# Fitting an antibody to a helical carrier domain

How can one antibody suit a surface that mixes charged, polar and oily side chains? This site on a carrier domain-containing protein from Micromonospora sp. CB01531 has all three. Covering hydrocarbon is generally favorable, but polar groups that give up their water need new partners.

Target sequence: MFALVCQEICDALPYVEQGSIAGDISMRDLGANSLERMDVVVCSSHRLNIIVTADRLRDVDTIDGLVDVLWAAVQETA

Starting antibody Fv: VH: EVQLQQSGAELVRPGSSVKISCKGSGYDFNRHALNWVKQRPGQGLEWIGQIIPLYDLINYNGKFKGKATLTADKSSSTAYMQLSSLTSEDSAVYFCASEGEPRKFALNFWGQGTSVTVSS VL: DIVLTQSPASLTVSLGQRATISCRASESLLYFGVNFLHWYQQKPGQPPKLLIYRASNLDSGIPARFSGSGSRTDFTLTINPVEADDVATYYCQQSLLKPLTFGGGTKLEIK

Structure prediction before any mutation:
Amino acid sequence: MFALVCQEICDALPYVEQGSIAGDISMRDLGANSLERMDVVVCSSHRLNIIVTADRLRDVDTIDGLVDVLWAAVQETA
Amino acid sequence: EVQLQQSGAELVRPGSSVKISCKGSGYDFNRHALNWVKQRPGQGLEWIGQIIPLYDLINYNGKFKGKATLTADKSSSTAYMQLSSLTSEDSAVYFCASEGEPRKFALNFWGQGTSVTVSS
Amino acid sequence: DIVLTQSPASLTVSLGQRATISCRASESLLYFGVNFLHWYQQKPGQPPKLLIYRASNLDSGIPARFSGSGSRTDFTLTINPVEADDVATYYCQQSLLKPLTFGGGTKLEIK
Repeated sequence: MFALVCQEICDALPYVEQGSIAGDISMRDLGANSLERMDVVVCSSHRLNIIVTADRLRDVDTIDGLVDVLWAAVQETA
Repeated sequence: EVQLQQSGAELVRPGSSVKISCKGSGYDFNRHALNWVKQRPGQGLEWIGQIIPLYDLINYNGKFKGKATLTADKSSSTAYMQLSSLTSEDSAVYFCASEGEPRKFALNFWGQGTSVTVSS
Repeated sequence: DIVLTQSPASLTVSLGQRATISCRASESLLYFGVNFLHWYQQKPGQPPKLLIYRASNLDSGIPARFSGSGSRTDFTLTINPVEADDVATYYCQQSLLKPLTFGGGTKLEIK
């Protein structure tokens, strides 16, 4: 799952190399604006066949935090 | 130029199996969903399932679970669909289609179709 | 499963006129400001061809006489003006949730 999210980050931020992405940093640390961050969420949700509401993302800061929310949503729809 | 090239037409007996292929070129085949779509003569379009080869992520339409099996060979950029226990209801044209431009969320690249005829 | 209902099932128009095709979804297709609804054209013996993605975005190489509108559950494909090359069957398709589903199709003919 982490690799899938990293791919979406690299697609939204083309100058970011996948090897430079750590789970303990935020997409803001990588230079992502609010539209780019939402694009990552939408694209990841699409690949994972899930729907994640904005409320669940409100307190998410790090890439690991995003992955945890997405994984929880996958488990709820399994 | 993006291409999805499918294997040739199949004429098969009831109860047998068939495996059709879809080879992609001109884009990053392994990173994008490769979908299979059924169309019976004069009928609409029906989604069978998809595979994302890089992650081995497979989603089936529940209607086709047990009928269709999706696999891919990442090294040759080729997806496969096996149809088992064939009946006349399986006679159709089968398309592969890619979400090769992810921000579109649409099936933007299509193969030419593979005709499968199950003769009674 | 999300059901897509197209209307009409067939449509006959004169060259140069406007054609309007409706697609209604059984559930909203809007997610974070994106409508997961797409339009395809299919001619006999050919695969479908993408016309409009995300409700209203014209795909590369598609003539500007094609346009899409609508949001959530109600969507429209408009062809204006209709040309002879537009004789085909048109499908809407949603990609919000698996299984991906298509509308039943609308056959366009020229009188």

All structures here are computed, and each mutation's effect is inferred from those predictions, not measured. Antibody residues are marked VH or VL and numbered sequentially along each chain; unmarked residues are the target's. Each candidate is compared with the working design, the best so far.

## VH Arg31Lys and VH Phe105Leu

Would VH Arg31Lys with VH Phe105Leu be expected to raise or lower binding?

Neither; predicted binding is about the same. VH Lys31 still touches Gln7 and Arg47 but lacks the arginine's salt bridge to Asp11. VH Leu105 keeps Cys43 and His46 while releasing Val42, which VL Tyr31 and VL Val34 now cover, perhaps in compensation. Neither mutation is kept.

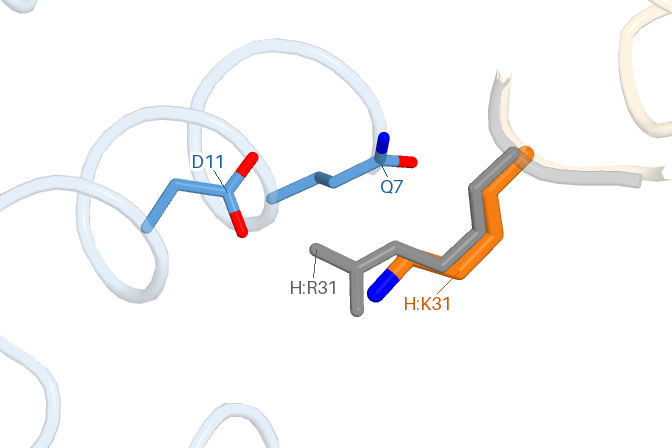
VH Arg31Lys near Gln7 and Asp11, with the old side chain gray, the new one orange and target residues blue. Each close-up shows one of several predicted models, with close polar atoms joined by dashes; the text follows the consensus of the predictions, so the two can differ.

## VH Arg31Asn

Suppose VH Arg31Asn were introduced. What would happen to binding?

Little change is predicted. Asparagine gives up Gln7 and Asp11, keeps the backbone hydrogen bond to Arg47 and adds another hydrogen bond to that residue. The salt bridge appears dispensable, and the working design stands.

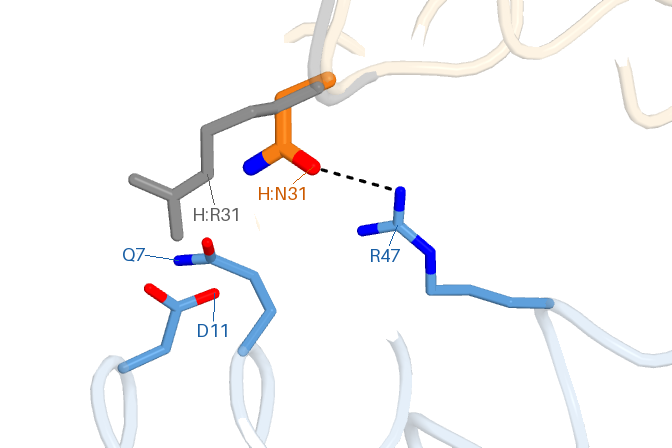
VH Arg31Asn with target Gln7, Asp11 and Arg47.

## VH Tyr55His and VH Leu57Trp

What impact do VH Tyr55His and VH Leu57Trp have on binding strength?

Computed strength is essentially unaffected. The smaller histidine loses the tyrosine's contact with Ala3 and Leu4, and VH Ile52 leaves Arg47. VH Trp57 settles against Leu48, whereas the leucine only grazed Leu4 and Arg47. Gains and losses may cancel, and the pair is set aside.

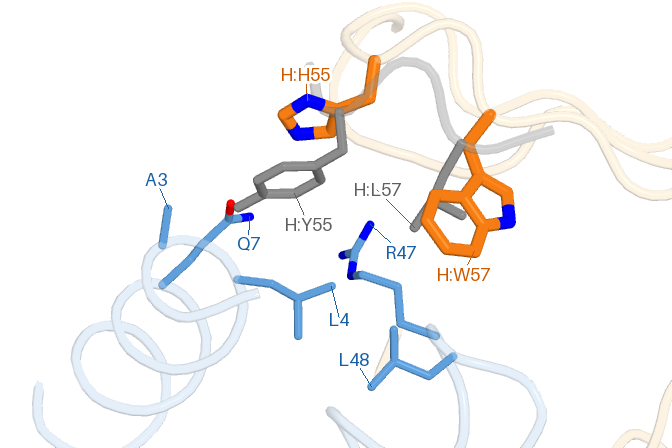
VH Tyr55His and VH Leu57Trp with target Ala3, Leu4, Gln7, Arg47 and Leu48.

## VL Phe36Tyr and VL Ser95Leu

Should VL Phe36Tyr with VL Ser95Leu raise or lower binding?

Lower it, the prediction says. VL Tyr36 only skims Val42, where phenylalanine rested. VL Leu95 keeps the backbone hydrogen bond to His46 and presses against that residue, while VH Glu99 loses its packing there. A hydroxyl near hydrocarbon or crowding around His46 could be responsible. Both mutations are dropped.

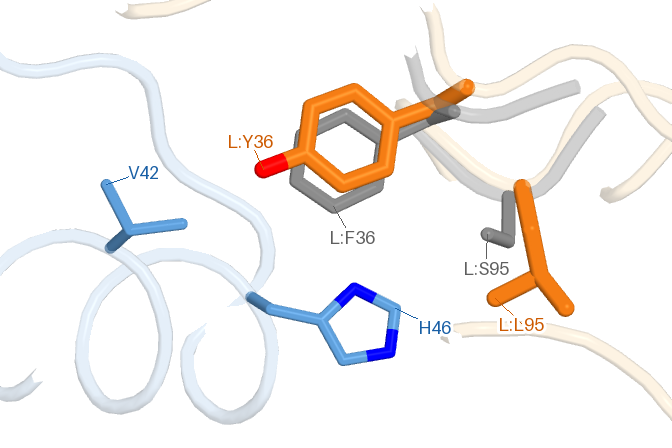
VL Ser95Leu and VL Phe36Tyr with target Val42 and His46.

## VH Arg103Ser and VL Lys98Val

What would happen if VH Arg103Ser and VL Lys98Val were introduced?

Modelled binding hardly moves. Serine forfeits the salt bridge to Asp39. Valine retains the contacts with Asn49 but cannot supply lysine's hydrogen bond to the His46 backbone, and VL Phe32 leaves Val52. Competition from water may make the lost polar bonds worth little. The working design is unchanged.

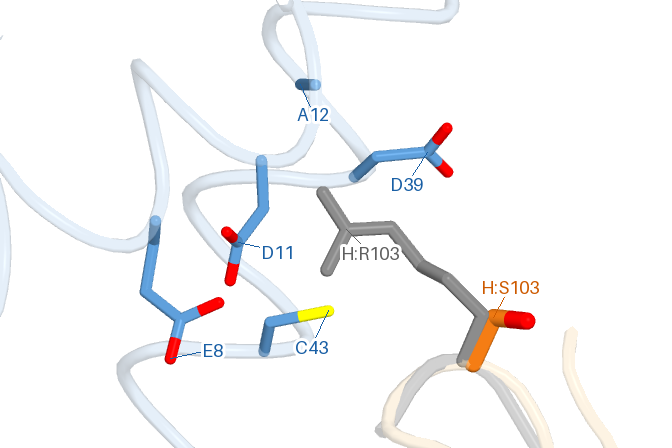
VH Arg103Ser with target Glu8, Asp11, Ala12, Asp39 and Cys43.

## VH Glu99Asp

How does VH Glu99Asp affect binding strength?

Predicted strength decreases. Glutamate lies against His46 and hydrogen bonds to it, while aspartate makes no lasting target contact. VH Ile52 also loses Arg47. The charge is the same, so the likely cause is a side chain one carbon shorter. Glutamate stays.

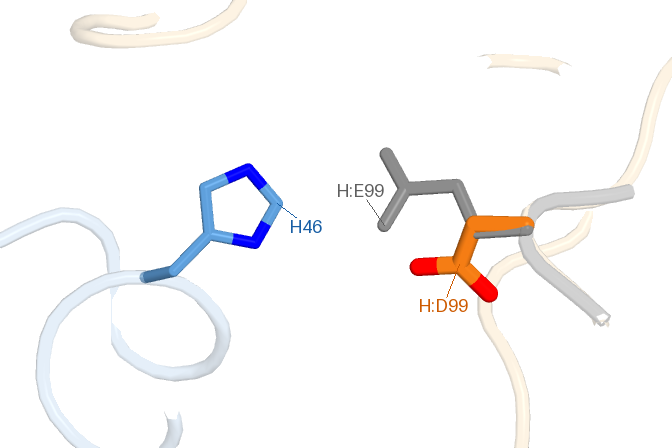
VH Glu99Asp with target His46.

## VH Arg31Ser

Is VH Arg31Ser likely to raise or lower binding?

Neither, as modelled. Serine abandons Gln7 and Asp11 but preserves the backbone hydrogen bond to Arg47, as lysine and asparagine do. This suggests that the side chain matters little here. The mutation is not adopted.

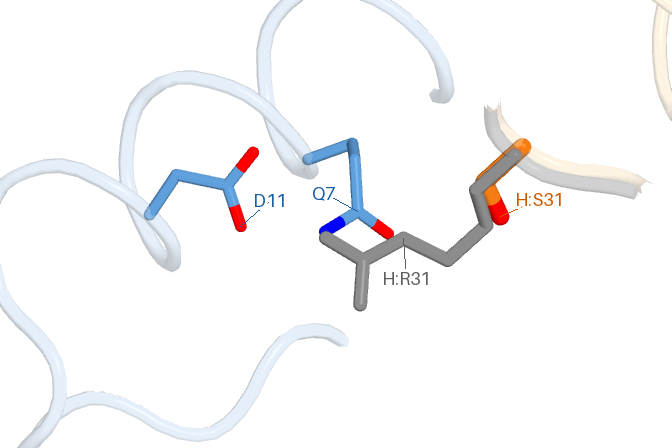
VH Arg31Ser with target Gln7 and Asp11.

## VL Lys98Arg and VL Leu100Tyr

Suppose the antibody carried VL Lys98Arg and VL Leu100Tyr. How would binding respond?

It is predicted to improve. Arginine keeps lysine's bonds to Asn49 and the His46 backbone, and also leans on His46. VL Tyr100 brushes the same histidine, where leucine had no stable contact, while VH Glu99 loses its hydrogen bond and packing there. Flat groups around the histidine ring may outweigh that loss, though neither mutation can be credited alone. Both enter the working design.

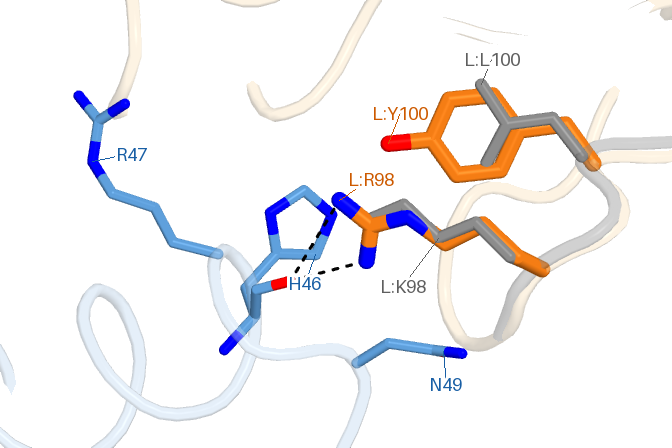
VL Lys98Arg and VL Leu100Tyr with target His46, Arg47 and Asn49.

## VH Glu99Gln and VH Phe105Leu

What is the effect of VH Glu99Gln with VH Phe105Leu?

Computed binding strength falls sharply. Glutamine removes a charge and, like the glutamate, only grazes His46. VH Leu105 keeps His46 but loses Val42 and Cys43, and VL Arg98 loses its backbone bond to Asn49. New contacts elsewhere with Gln7, Val41 and Val42 do not make up the difference. The earlier candidate with this leucine holds steady, so the lost charge or altered surroundings may matter. Both mutations are discarded.

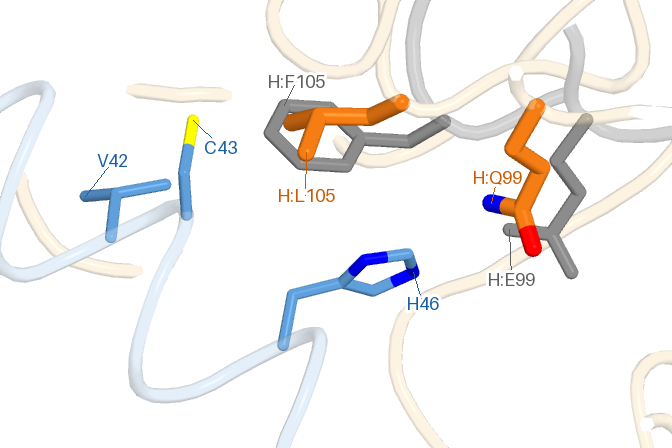
VH Phe105Leu and VH Glu99Gln with target Val42, Cys43 and His46.

## VH Pro102Arg

Would VH Pro102Arg be expected to raise or lower binding?

Raise it, according to the prediction. Proline makes only glancing contact with Arg47. Arginine forms salt bridges with Glu8, Asp11 and Asp39, hydrogen bonds to the Glu8 backbone and lies against Asp11 and Cys43. A long, positive side chain seems well matched to this acidic cluster, and the mutation is carried forward.

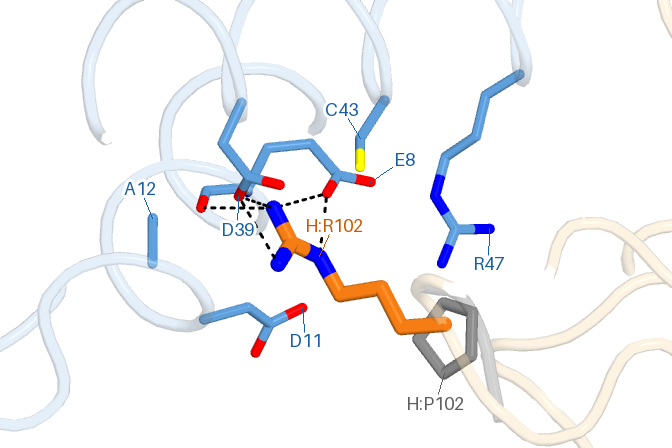
VH Pro102Arg with target Glu8, Asp11, Ala12, Asp39, Cys43 and Arg47.

## VH Tyr55His and VL Leu96Phe

If VH Tyr55His and VL Leu96Phe were introduced, what would follow?

Predicted binding changes little. Histidine keeps tyrosine's contact with Leu4 and adds a hydrogen bond to Gln7, while phenylalanine covers Ile51 as leucine does. Lost packing may offset any gain: VH Arg31 leaves Gln7, VL Phe32 leaves Val52 and VL Leu97 leaves Ile51. Neither mutation is retained.

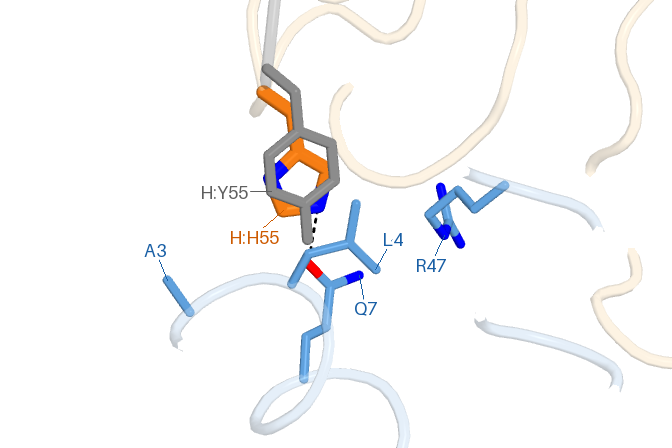
VH Tyr55His with target Ala3, Leu4, Gln7 and Arg47.

## VL Tyr31Lys and VL Ser95Gly

What do VL Tyr31Lys and VL Ser95Gly do to binding strength?

Modelled strength drops greatly. Lysine still touches Ile51 but loses tyrosine's hydrogen bonds to Ser45 and the Val52 backbone. Glycine loses the backbone bond to His46, perhaps by loosening its loop. VL Phe32 also leaves Ala54, although VH Glu99 regains its bond to His46. Either mutation could be costly by stranding polar groups, and both are rejected.

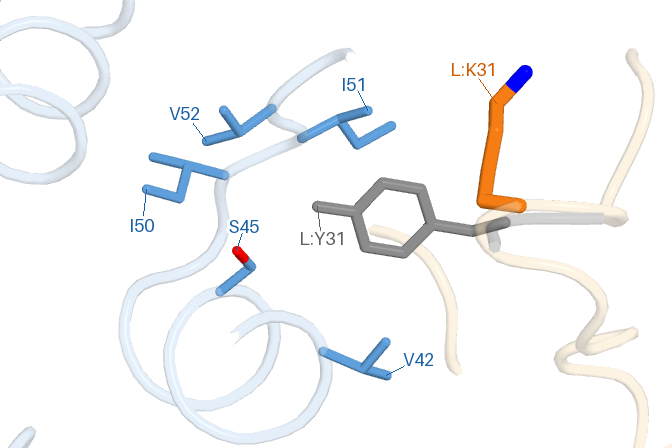
VL Tyr31Lys with target Val42, Ser45, Ile50, Ile51 and Val52.

## VH Tyr55Trp and VH Arg103Gly

Should VH Tyr55Trp with VH Arg103Gly strengthen or weaken binding?

Strengthen it, as computed. Tryptophan spans Ala3, Leu4 and Gln7, where tyrosine in the working design covers only Leu4. Glycine surrenders a salt bridge to Asp39, possibly a redundant one, since VH Arg102 also pairs with that acid. The broader ring plausibly helps, but its effect is not isolated. Both mutations are kept, even though VH Arg102 now sits near the like charge of Arg47.

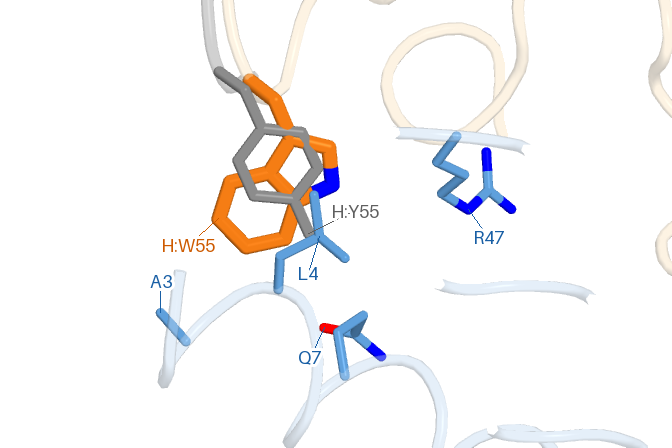
VH Tyr55Trp with target Ala3, Leu4, Gln7 and Arg47.

## VH Arg31Thr and VH Ile52Asp

Suppose VH Arg31Thr and VH Ile52Asp were added. What would happen?

Little change in binding is expected. Threonine loses Gln7 and Asp11, keeping only the backbone bond to Arg47. Aspartate replaces isoleucine's packing against Arg47 with a salt bridge. VH Trp55 and VH Leu57 also meet Arg47, which is no longer close to VH Arg102. The cost of stripping water from the new charge may absorb these gains. The working design stands.

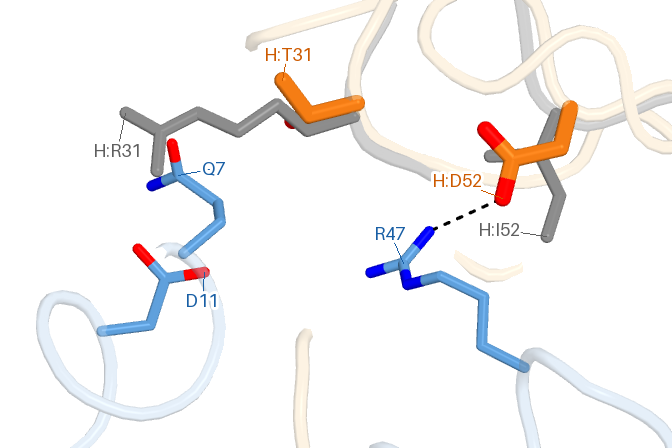
VH Arg31Thr and VH Ile52Asp with target Gln7, Asp11 and Arg47.

## VL Tyr31Trp and VL Ser95Thr

How do VL Tyr31Trp and VL Ser95Thr affect binding strength?

Predicted strength decreases. Tryptophan keeps tyrosine's packing and its bond to the Val52 backbone, and adds packing against Val52, but loses the hydrogen bond to Ser45. Threonine preserves the backbone bond to His46, while VL Arg98 loses its backbone bond to Asn49. The missing hydroxyl or threonine's added bulk could explain the result. Neither is kept.

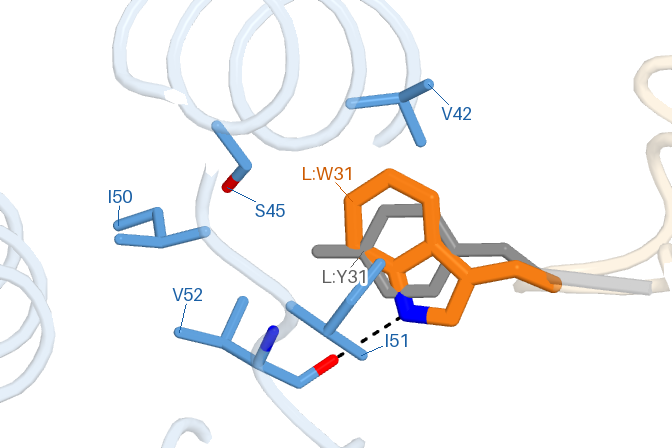
VL Tyr31Trp with target Val42, Ser45, Ile50, Ile51 and Val52.

## The resulting design

The best design carries VH Tyr55Trp, VH Pro102Arg, VH Arg103Gly, VL Lys98Arg and VL Leu100Tyr, and is predicted to bind far better than the starting antibody.

Its sequence: VH: EVQLQQSGAELVRPGSSVKISCKGSGYDFNRHALNWVKQRPGQGLEWIGQIIPLWDLINYNGKFKGKATLTADKSSSTAYMQLSSLTSEDSAVYFCASEGERGKFALNFWGQGTSVTVSS VL: DIVLTQSPASLTVSLGQRATISCRASESLLYFGVNFLHWYQQKPGQPPKLLIYRASNLDSGIPARFSGSGSRTDFTLTINPVEADDVATYYCQQSLLRPYTFGGGTKLEIK

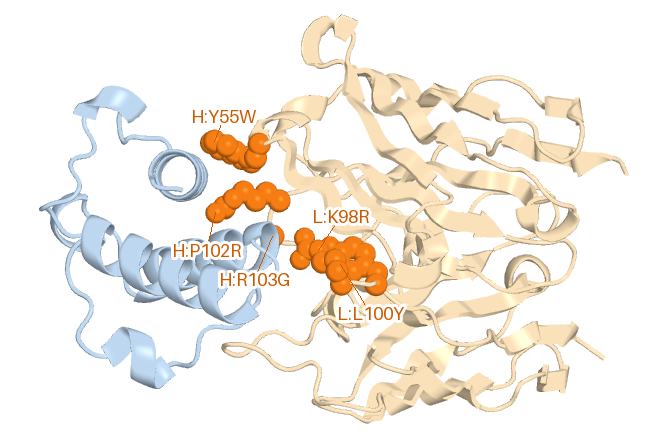
The whole complex, with the target pale blue, the antibody pale orange and the mutated side chains as orange spheres.

## What does this target want from a binder?

The predictions favor arginine at VH 102, facing Glu8, Asp11 and Asp39, the only gain traced to a single mutation. They also favor aromatic cover: VH Trp55 over Ala3 and Leu4, VH Phe105 over Val42, Cys43 and His46, and VL Tyr31 where it can bond to Ser45 and the Val52 backbone. VL Phe32, never varied, covers the oily patch around Met38 and Leu57, while VL Leu96 and VL Leu97 cover Ile51.

Around His46, the preferred set is VL Arg98 with VL Tyr100, VL Ser95 and VH Glu99. Every candidate that replaces VH Glu99, VL Tyr31, VL Phe36 or VL Ser95 has weaker predicted binding, so such changes look best avoided, although only VH Glu99Asp is tested alone. VH 31 and VH 103 can give up their salt bridges with little apparent cost, suggesting that where a positive charge sits matters more than how many there are.